# A minibinder interface on elongation factor P

## Sequences and site

The target, elongation factor P from Novosphingobium (possibly one domain of it): MTRTMKPLLVSALALSAGLALAAPGGQIGALPMGDFVCELPGDATGPAGVHQAEEDFTVVNATTYTNFEGRGSYLLTGTQVVMTSGPKQGEKYHRISANFLRKLAPDGSDSTLRCIRRVTNNR

The starting minibinder, 71 residues long: NNDRLDEFVMSFKQMLVEYYQQGKSEDMLEQLITEFQQKAEQNGFDEEEIEEIVEDLVDMYKYLKKAKKKQ

Here is the predicted structure of the unmutated complex.
């Protein structure tokens, strides 16, 4: 398949809009199994976070999540998680660490919603 | 068990992602799915669980292709 795009014509697109696109790179990974509890930030005088129960999900294996509505698949590439099927299809997260995701806004930027894997045993 | 299933599913998922990146034909995708299901049966994985995973991952593939076209 041939592409005839000239670099000069494409340079007007040097505007790297926040990539809603998957990062390039086929290195896929798996989220740790467990419950991801999602919250918005609290205010300065209130609790540290405000739980958003409708956003919670559970990772049950290397490709499957569940939530209160059902099940679906996820895809982790680099630091981006995409819910690729099921009730959360199209929702995206920036993986800050193994237990810490920040949900992406529709424009691909980080939102204020954080989903943190519940850690009940640190032994 | 879950470790065997996870390894088996991750290999299939990796191939699906590669097929998506390379723009493989629908015929090649169908062949990959058939081979995965046959291997799953040979390895004794639960058929209903494998079919659910296949449906979810085929939906993943379609989702990725649709998202790519909108760029």
């Amino acid at each position: 398949m041939t592409r005839t795009m000239k670099p000069l014509l494409v340079s007007a697109l040097a505007l790297s809009a926040g990539l809603a696109l998957a990062a390039p790179g086929g290195q896929i990974g798996a989220l740790p199994m467990g419950d991801f509890v999602c919250e918005l930030p609290g205010d300065a005088t209130g609790p540290a976070g405000v739980h958003q129960a409708e956003e919670d999900f559970t990772v049950v294996n290397a490709t499957t999540y569940t939530n209160f509505e059902g099940r679906g698949s996820y895809l982790l590439t680099g630091t981006q998680v995409v819910m690729t099927s099921g009730p959360k299809q199209g929702e995206k997260y920036h993986r800050i660490s193994a237990n810490f995701l920040r949900k992406l806004a529709p424009d691909g930027s980080d939102s204020t919603l954080r989903c943190i894997r519940r850690v009940t045993n640190n032994r | 068990n879950n470790d065997r299933l996870d390894e088996f599913v991750m290999s299939f998922k990796q191939m699906l992602v590669e097929y998506y990146q390379q723009g493989k034909s629908e015929d090649m995708l169908e062949q990959l799915i058939t081979e995965f299901q046959q291997k799953a049966e040979q390895n004794g994985f639960d058929e209903e669980e494998i079919e659910e995973i296949v449906e979810d991952l085929v939906d993943m593939y379609k989702y990725l292709k649709k998202a790519k076209k909108k760029q």

All structures and binding effects described here were predicted by a model, and experiments might show something different.

The binder met the target with two helices. Helix 1 lay against the target loops around Ile28 and Ala62, with binder Lys13 reaching toward the strand that carried Tyr74 and Leu75. Helix 3 presented acidic side chains to target Arg71 and larger, mostly nonpolar ones to target Leu75, Val82 and Thr84. Each trial edited the working design, meaning the best binder up to that point, and was compared with it.

## The Ala62 loop, the Arg71 strand and the binder's supporting positions

Trial 1 changed aspartate 6 to glutamate and leucine 64 to arginine. Asp6 had rested against target Asn61 and Ala62, hydrogen-bonding to the Ala62 backbone, while Leu64 had touched target Leu75. With these edits, predicted binding came out far weaker than for the working design. The variant could not be placed reliably on the target. A longer side chain may have spoiled the hydrogen bond, or a charge may have suited the leucine surface poorly.

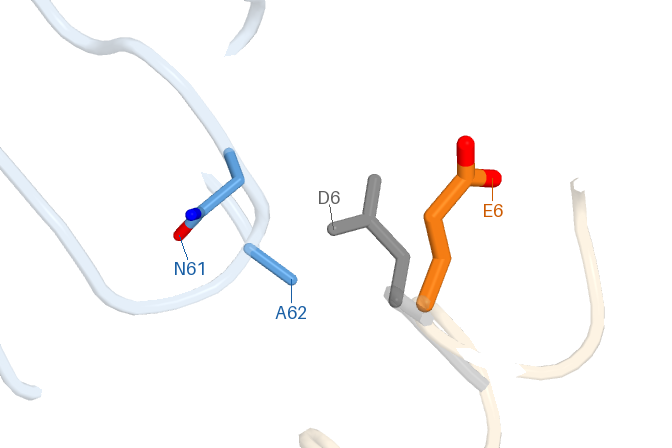
Aspartate 6 to glutamate, overlaid on the earlier pose near target Asn61 and Ala62, with the old side chain gray, the new one orange and target residues blue. Each close-up shows one of several predicted models, with close polar atoms joined by dashes; a bond that most other predictions lack is treated as absent in the text.

Trial 2 changed tyrosine 20 to valine and valine 54 to alanine, neither of which had kept steady contact with the target. The bottom line was poorer predicted binding. The new residues made no steady contact either, but binder Lys13 lost its hydrogen bond to target Thr63, and binder Asp56 traded a backbone hydrogen bond with target Ser73 for a bond to Thr64. Smaller side chains may have altered how the helices sat together, although the contacts gave no direct explanation.

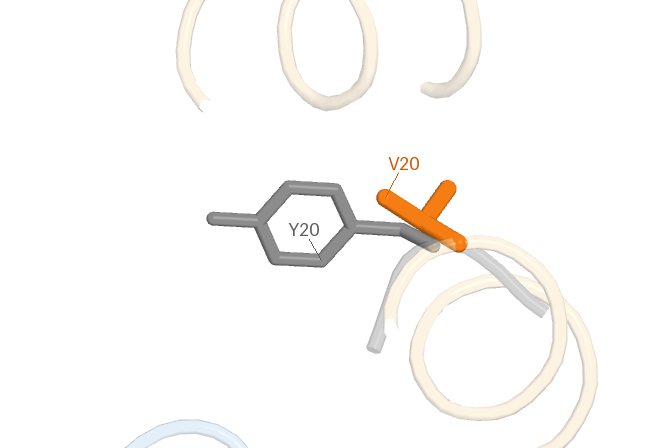
Tyrosine 20 to valine, with no target residue near enough to be drawn.

Trial 3 paired aspartate 6 to glutamate, at the target's Ala62 loop, with aspartate 56 to tyrosine. Asp56 had formed a salt bridge with target Arg71, touched Gly72 and made the backbone hydrogen bond to Ser73. With the pair in place, the binder was predicted to underperform the working design by a wide margin. No dependable pose emerged. Replacing a small acid with a neutral ring could have been costly, but Glu6, shared with trial 1, was also a suspect.

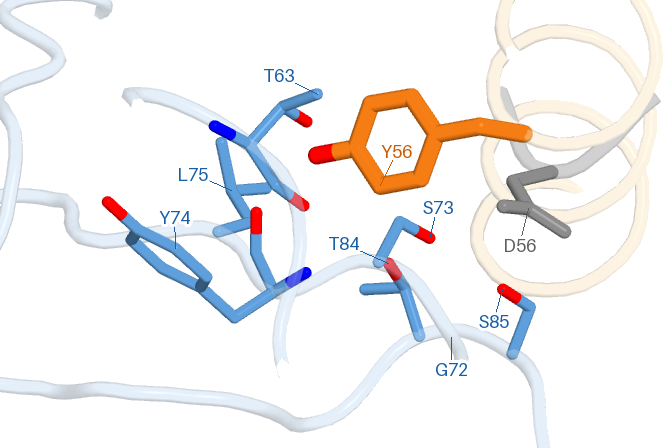
Aspartate 56 to tyrosine, overlaid on the earlier pose near target Gly72, Ser73 and Tyr74.

Trial 4 changed glutamate 52 to glutamine and aspartate 56 to histidine. Both acids had formed salt bridges with target Arg71. Modelled binding came out far weaker than for the working design. Gln52 only grazed Arg71, while His56 lay against target Thr64, Arg71, Gly72 and Ser73 and kept the backbone hydrogen bond. Close contact apparently could not replace negative charge beside the arginine.

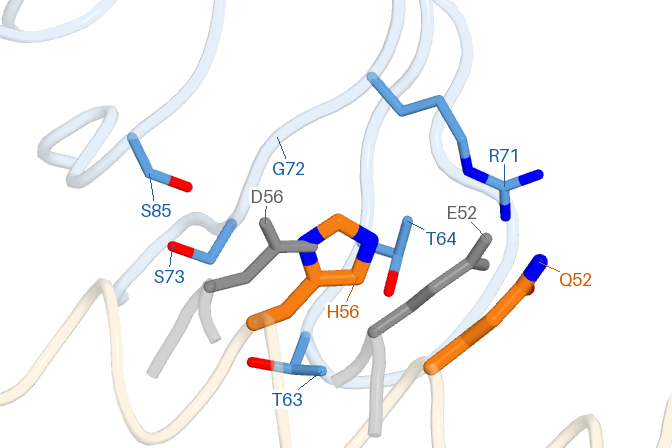
Aspartate 56 to histidine and glutamate 52 to glutamine, beside target Thr64, Arg71, Gly72 and Ser73.

## The Leu75–Thr84 surface and its neighbors

Trial 5 changed aspartate 6 to arginine and methionine 60 to alanine. Asp6 had bonded to the target's Ala62 backbone, and Met60 had covered target Leu75 and Thr84. The net result was much poorer predicted binding, with no trustworthy placement of the binder. Arginine may have been too long for the loop, and alanine probably left the Leu75 surface uncovered. The trial did not separate these effects.

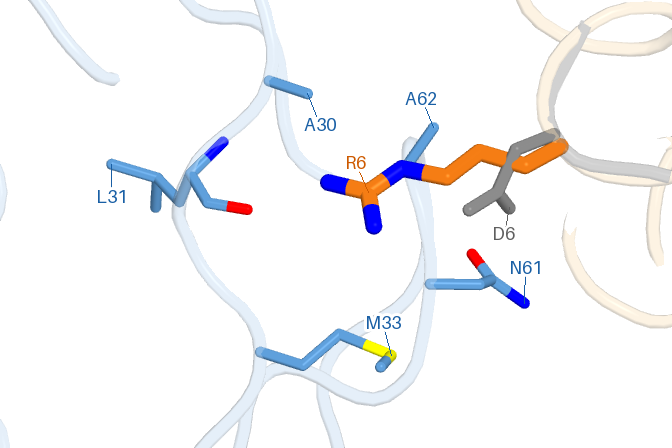
Aspartate 6 to arginine, overlaid on the earlier pose near target Met33, Asn61 and Ala62.

Trial 6 changed aspartate 59 to glutamate and tyrosine 63 to phenylalanine. Asp59 had brushed target Thr84, Ser85 and Gln89, and Tyr63 had lain across target Val82, Thr84, Gln89 and Gly90. With both in place, the binder roughly matched the working design in predicted binding, and the edits were not kept. Each new residue reproduced the old contacts, suggesting that the ring at binder position 63 mattered more than its hydroxyl.

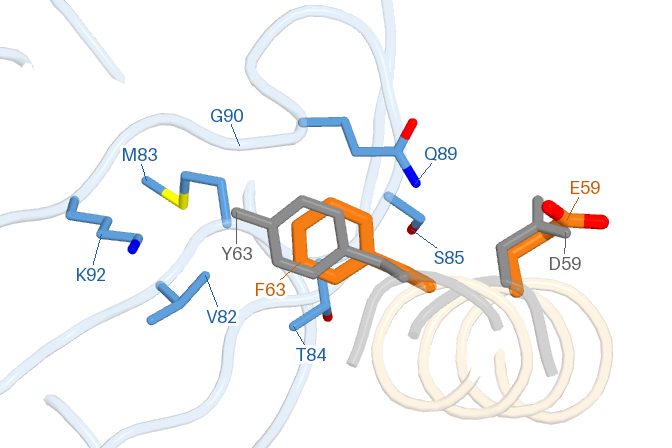
Tyrosine 63 to phenylalanine and aspartate 59 to glutamate, beside target Val82, Thr84, Ser85 and Gln89.

Trial 7 changed valine 9 to leucine and valine 17 to alanine. The valines had touched target Thr63 and Leu75, respectively. Computed binding came out far weaker than for the working design. In a shifted pose, Leu9 met target Asn61 and Thr63, Ala17 only skimmed target Ile28, and binder Lys13 lost its hydrogen bond to Thr63. Either leucine's shape or the lost bulk at position 17 could have displaced helix 1.

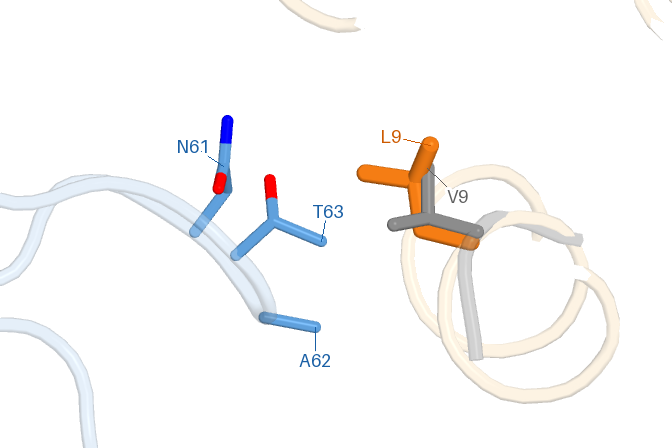
Valine 9 to leucine near target Asn61, Ala62 and Thr63, with the old binder overlaid on the new pose.

## The Ile28 and Ala62 loops and the adjoining strands

Trial 8 changed aspartate 6 to asparagine and glutamate 52 to asparagine. Asp6 had touched target Asn61 and Ala62, and Glu52 had paired with target Arg71. The bottom line was improved predicted binding, and this variant became the working design. Asn6 preserved the old contacts, including the hydrogen bond, while Asn52 hardly reached Arg71. As the pose shifted, binder Asn2 met target Met33, binder Val9 met target Ala62, and binder Asp56 gained a hydrogen bond to target Thr64. Neither edit could be credited alone, but the salt bridge from position 52 appeared dispensable, pointing to Asp56 as the likelier loss in trial 4.

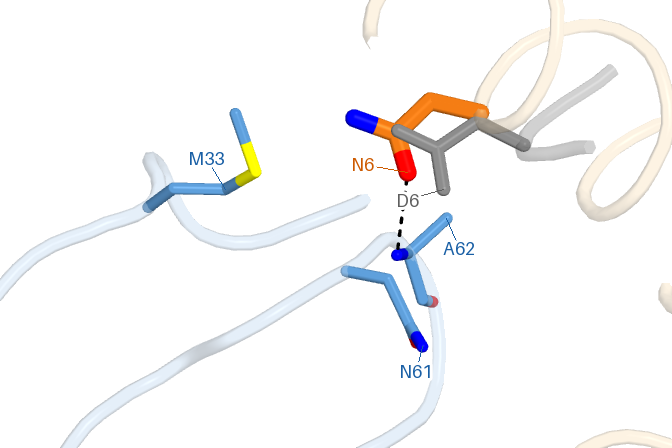
Aspartate 6 to asparagine, beside target Met33, Asn61 and Ala62.

Trial 9 changed lysine 13 to alanine and isoleucine 53 to alanine. Lys13 had lain against target Ile28, Thr63 and Leu75, hydrogen-bonding to Thr63 and the backbones of Ala62 and Tyr74. Ile53 had only grazed target Asn61 and Thr63. With the alanines in place, the binder was predicted to fall far short of the working design, and its position became uncertain. Losing the lysine's network seemed the likelier cause, although Ile53 may have supported the fold.

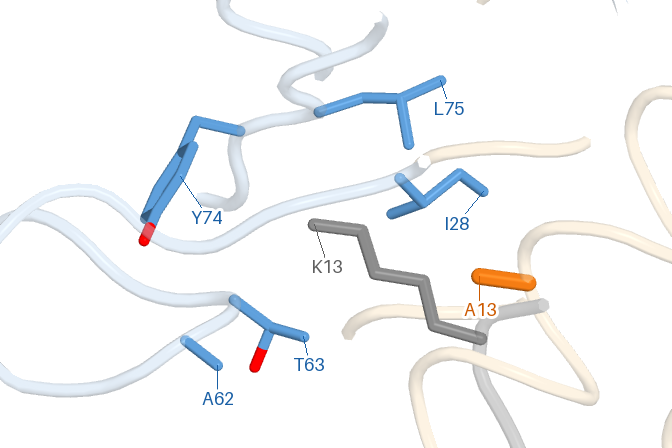
Lysine 13 to alanine, among target Ile28, Ala62, Thr63, Tyr74 and Leu75.

Trial 10 changed methionine 10 to valine and methionine 60 to isoleucine. Met10 had spanned target Ile28, Gly29, Ala30 and Ala62, and Met60 had covered target Leu75 and Thr84. Predicted binding came out much weaker than for the working design. The binder moved, leaving Val10 on target Ile28 alone and Ile60 on target Ser73 and Thr84. These shorter, branched side chains probably lacked methionine's reach and flexibility.

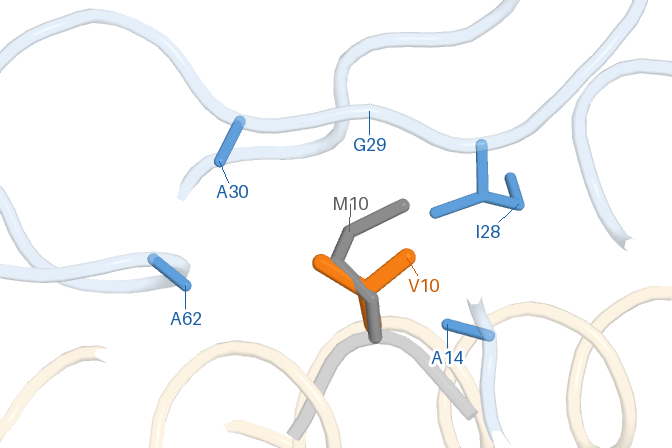
Methionine 10 to valine near target Ile28, Gly29, Ala30 and Ala62, with the old binder overlaid on the new pose.

Trial 11 changed lysine 13 to isoleucine and glutamine 14 to leucine. Lys13 had linked the target's Ala62 loop and Tyr74 strand, and Gln14 had touched target Ile28. The upshot was far poorer modelled binding. In an altered pose, Ile13 touched target Ala62 and Thr63 without hydrogen bonds, and Leu14 stayed on Ile28. New contacts elsewhere, including binder Val17 on target Leu75, apparently could not make up for the lysine's amino group.

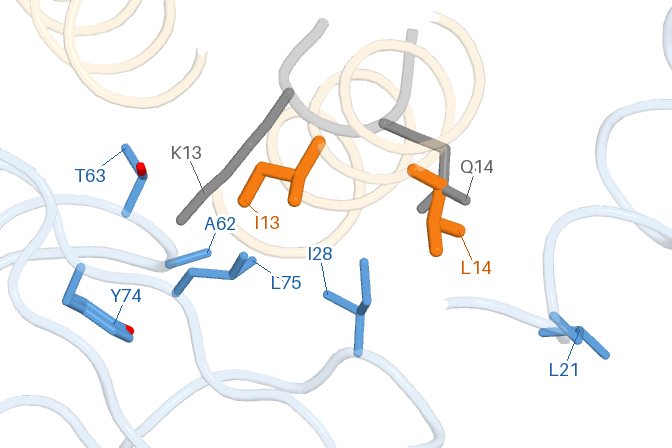
Lysine 13 to isoleucine and glutamine 14 to leucine, near target Ile28, Ala62, Thr63 and Leu75.

Trial 12 changed asparagine 6 to phenylalanine and lysine 13 to valine. Both old residues had hydrogen-bonded to the target's Ala62 backbone. With these edits in place, the binder was computed to underperform the working design heavily. No reliable pose was found, plausibly because neither new side chain could satisfy the loop's polar backbone.

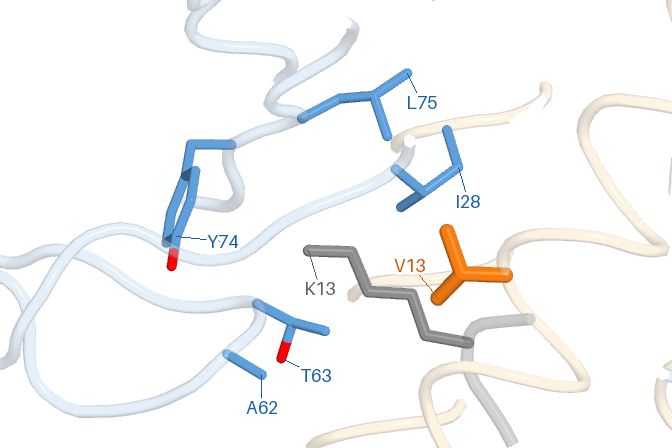
Lysine 13 to valine, among target Ile28, Ala62, Thr63, Tyr74 and Leu75.

Trial 13 changed valine 9 to isoleucine and glutamate 18 to glutamine. Val9 had touched target Ala62 and Thr63, while Glu18 had no steady target partner. Predicted binding came out stronger than for the working design, and both edits were carried forward. Ile9 kept valine's contacts and added target Asn61, while Gln18 stayed off the interface. Leu9 had also reached Asn61 in trial 7, but alongside Ala17 and without valine's branching near the backbone. Isoleucine may have extended the contact while preserving the fit, though removing the charge at position 18 could also have helped.

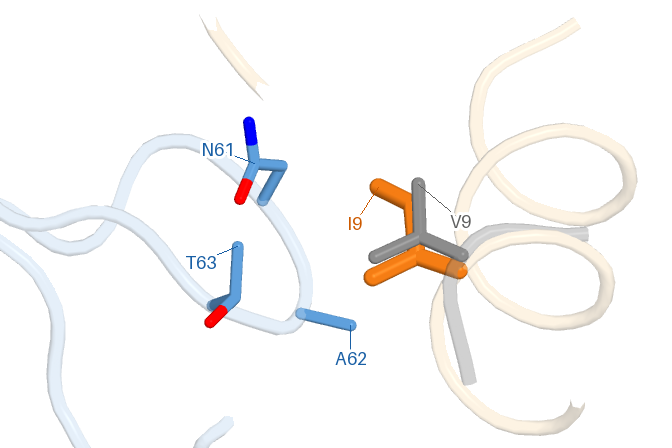
Valine 9 to isoleucine, beside target Asn61, Ala62 and Thr63.

## The Gln89 and Arg71 edges and the central loop

Trial 14 changed lysine 13 to phenylalanine and tyrosine 63 to arginine. Lys13 had bonded to target Ala62, Thr63 and Tyr74, and binder Tyr63 had covered target Val82, Thr84, Gln89 and Gly90. The bottom line was far poorer predicted binding, without a credible pose. A ring now stood where a hydrogen-bond donor had been, and a charge where a ring had been, so either edit could have been responsible.

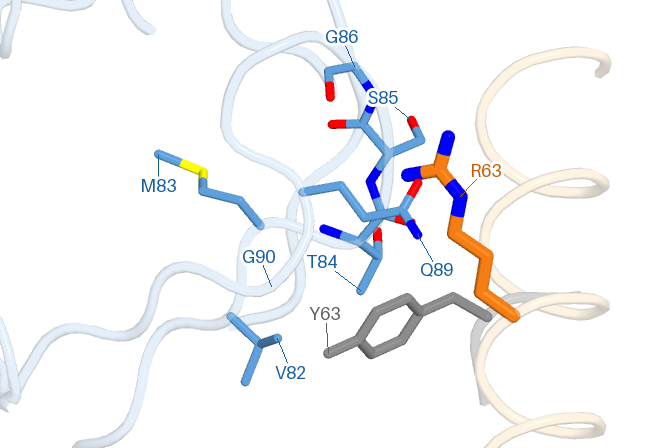
Tyrosine 63 to arginine, overlaid on the earlier pose near target Val82, Thr84, Gln89 and Gly90.

Trial 15 changed isoleucine 9 to tyrosine and glutamate 55 to isoleucine. Ile9 had sat against target Asn61, Ala62 and Thr63, and Glu55 had by then formed a salt bridge with target Arg71. With this pair in place, the binder was predicted to trail the working design badly. It could not be positioned with confidence. Tyrosine may have crowded the loop, and isoleucine could not have maintained the salt bridge.

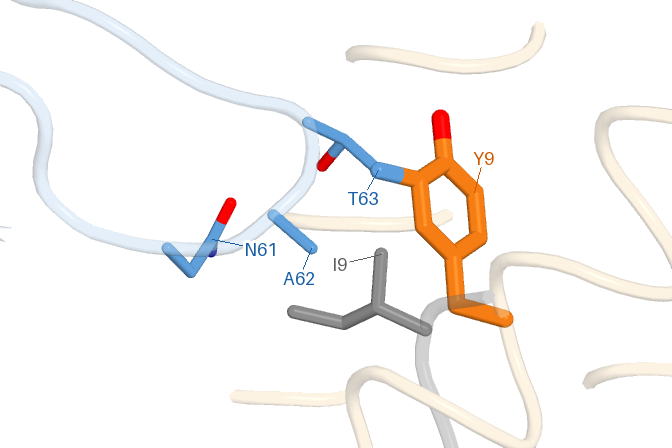
Isoleucine 9 to tyrosine, beside target Asn61, Ala62 and Thr63.

Trial 16 changed glutamate 55 to aspartate and tyrosine 63 to arginine. Glu55 had paired with target Arg71, and Tyr63 had lain over the target's Val82 and Thr84 patch. Modelled binding came out far weaker than for the working design. The pose shifted, Asp55 made no steady contact, and Arg63 offered only a hydrogen bond to target Gln89. Binder Asp56 also lost its hold on target Thr64. Aspartate was probably too short to reach Arg71, and arginine seemed a poor substitute for the ring.

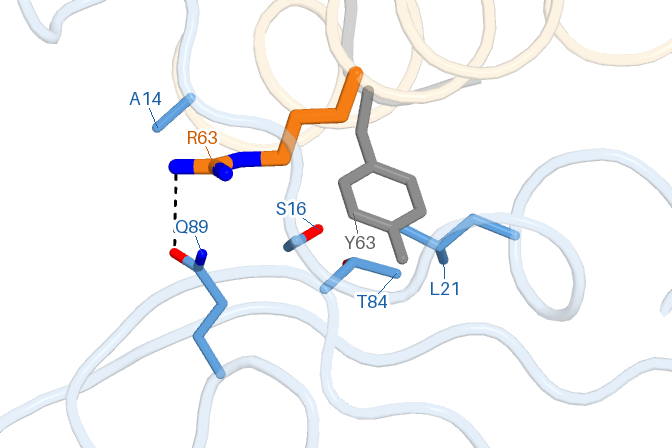
Tyrosine 63 to arginine near target Thr84 and Gln89, with the old binder overlaid on the new pose.

## The whole interface

The best design came from trial 13 and carried aspartate 6 to asparagine, valine 9 to isoleucine, glutamate 18 to glutamine and glutamate 52 to asparagine. It was predicted to bind far better than the starting design, with a confidently modelled interface.

Final sequence: NNDRLNEFIMSFKQMLVQYYQQGKSEDMLEQLITEFQQKAEQNGFDEEEIENIVEDLVDMYKYLKKAKKKQ

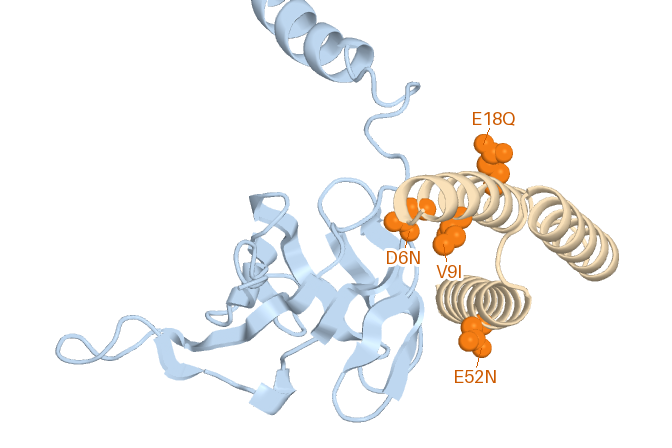
The final complex, with the target pale blue, the binder pale orange and side chains that differ from the start as orange spheres.

Because edits came in pairs, preferences at single positions remained inferences. On helix 1, the predictions favored Lys13, whose long chain lay against target Ile28 and Leu75 while its amino group bonded to the loop and strand. Around it they favored a small hydrogen-bonding residue at position 6, as with asparagine, a modest branched one at 9, as with isoleucine, and a flexible methionine at 10.

On helix 3, they favored Glu55 and Asp56 facing target Arg71, nonpolar Met60 and Leu64 over target Leu75, and tyrosine or phenylalanine at 63. Binder position 52 did not need a charge. The changes to avoid, on these predictions, were nonpolar replacements for Lys13, longer side chains at 6, rings at 9 or 56, shortening the methionines or Glu55, arginine at 63 or 64, and trimming supporting residues such as Val17, Tyr20 and Val54.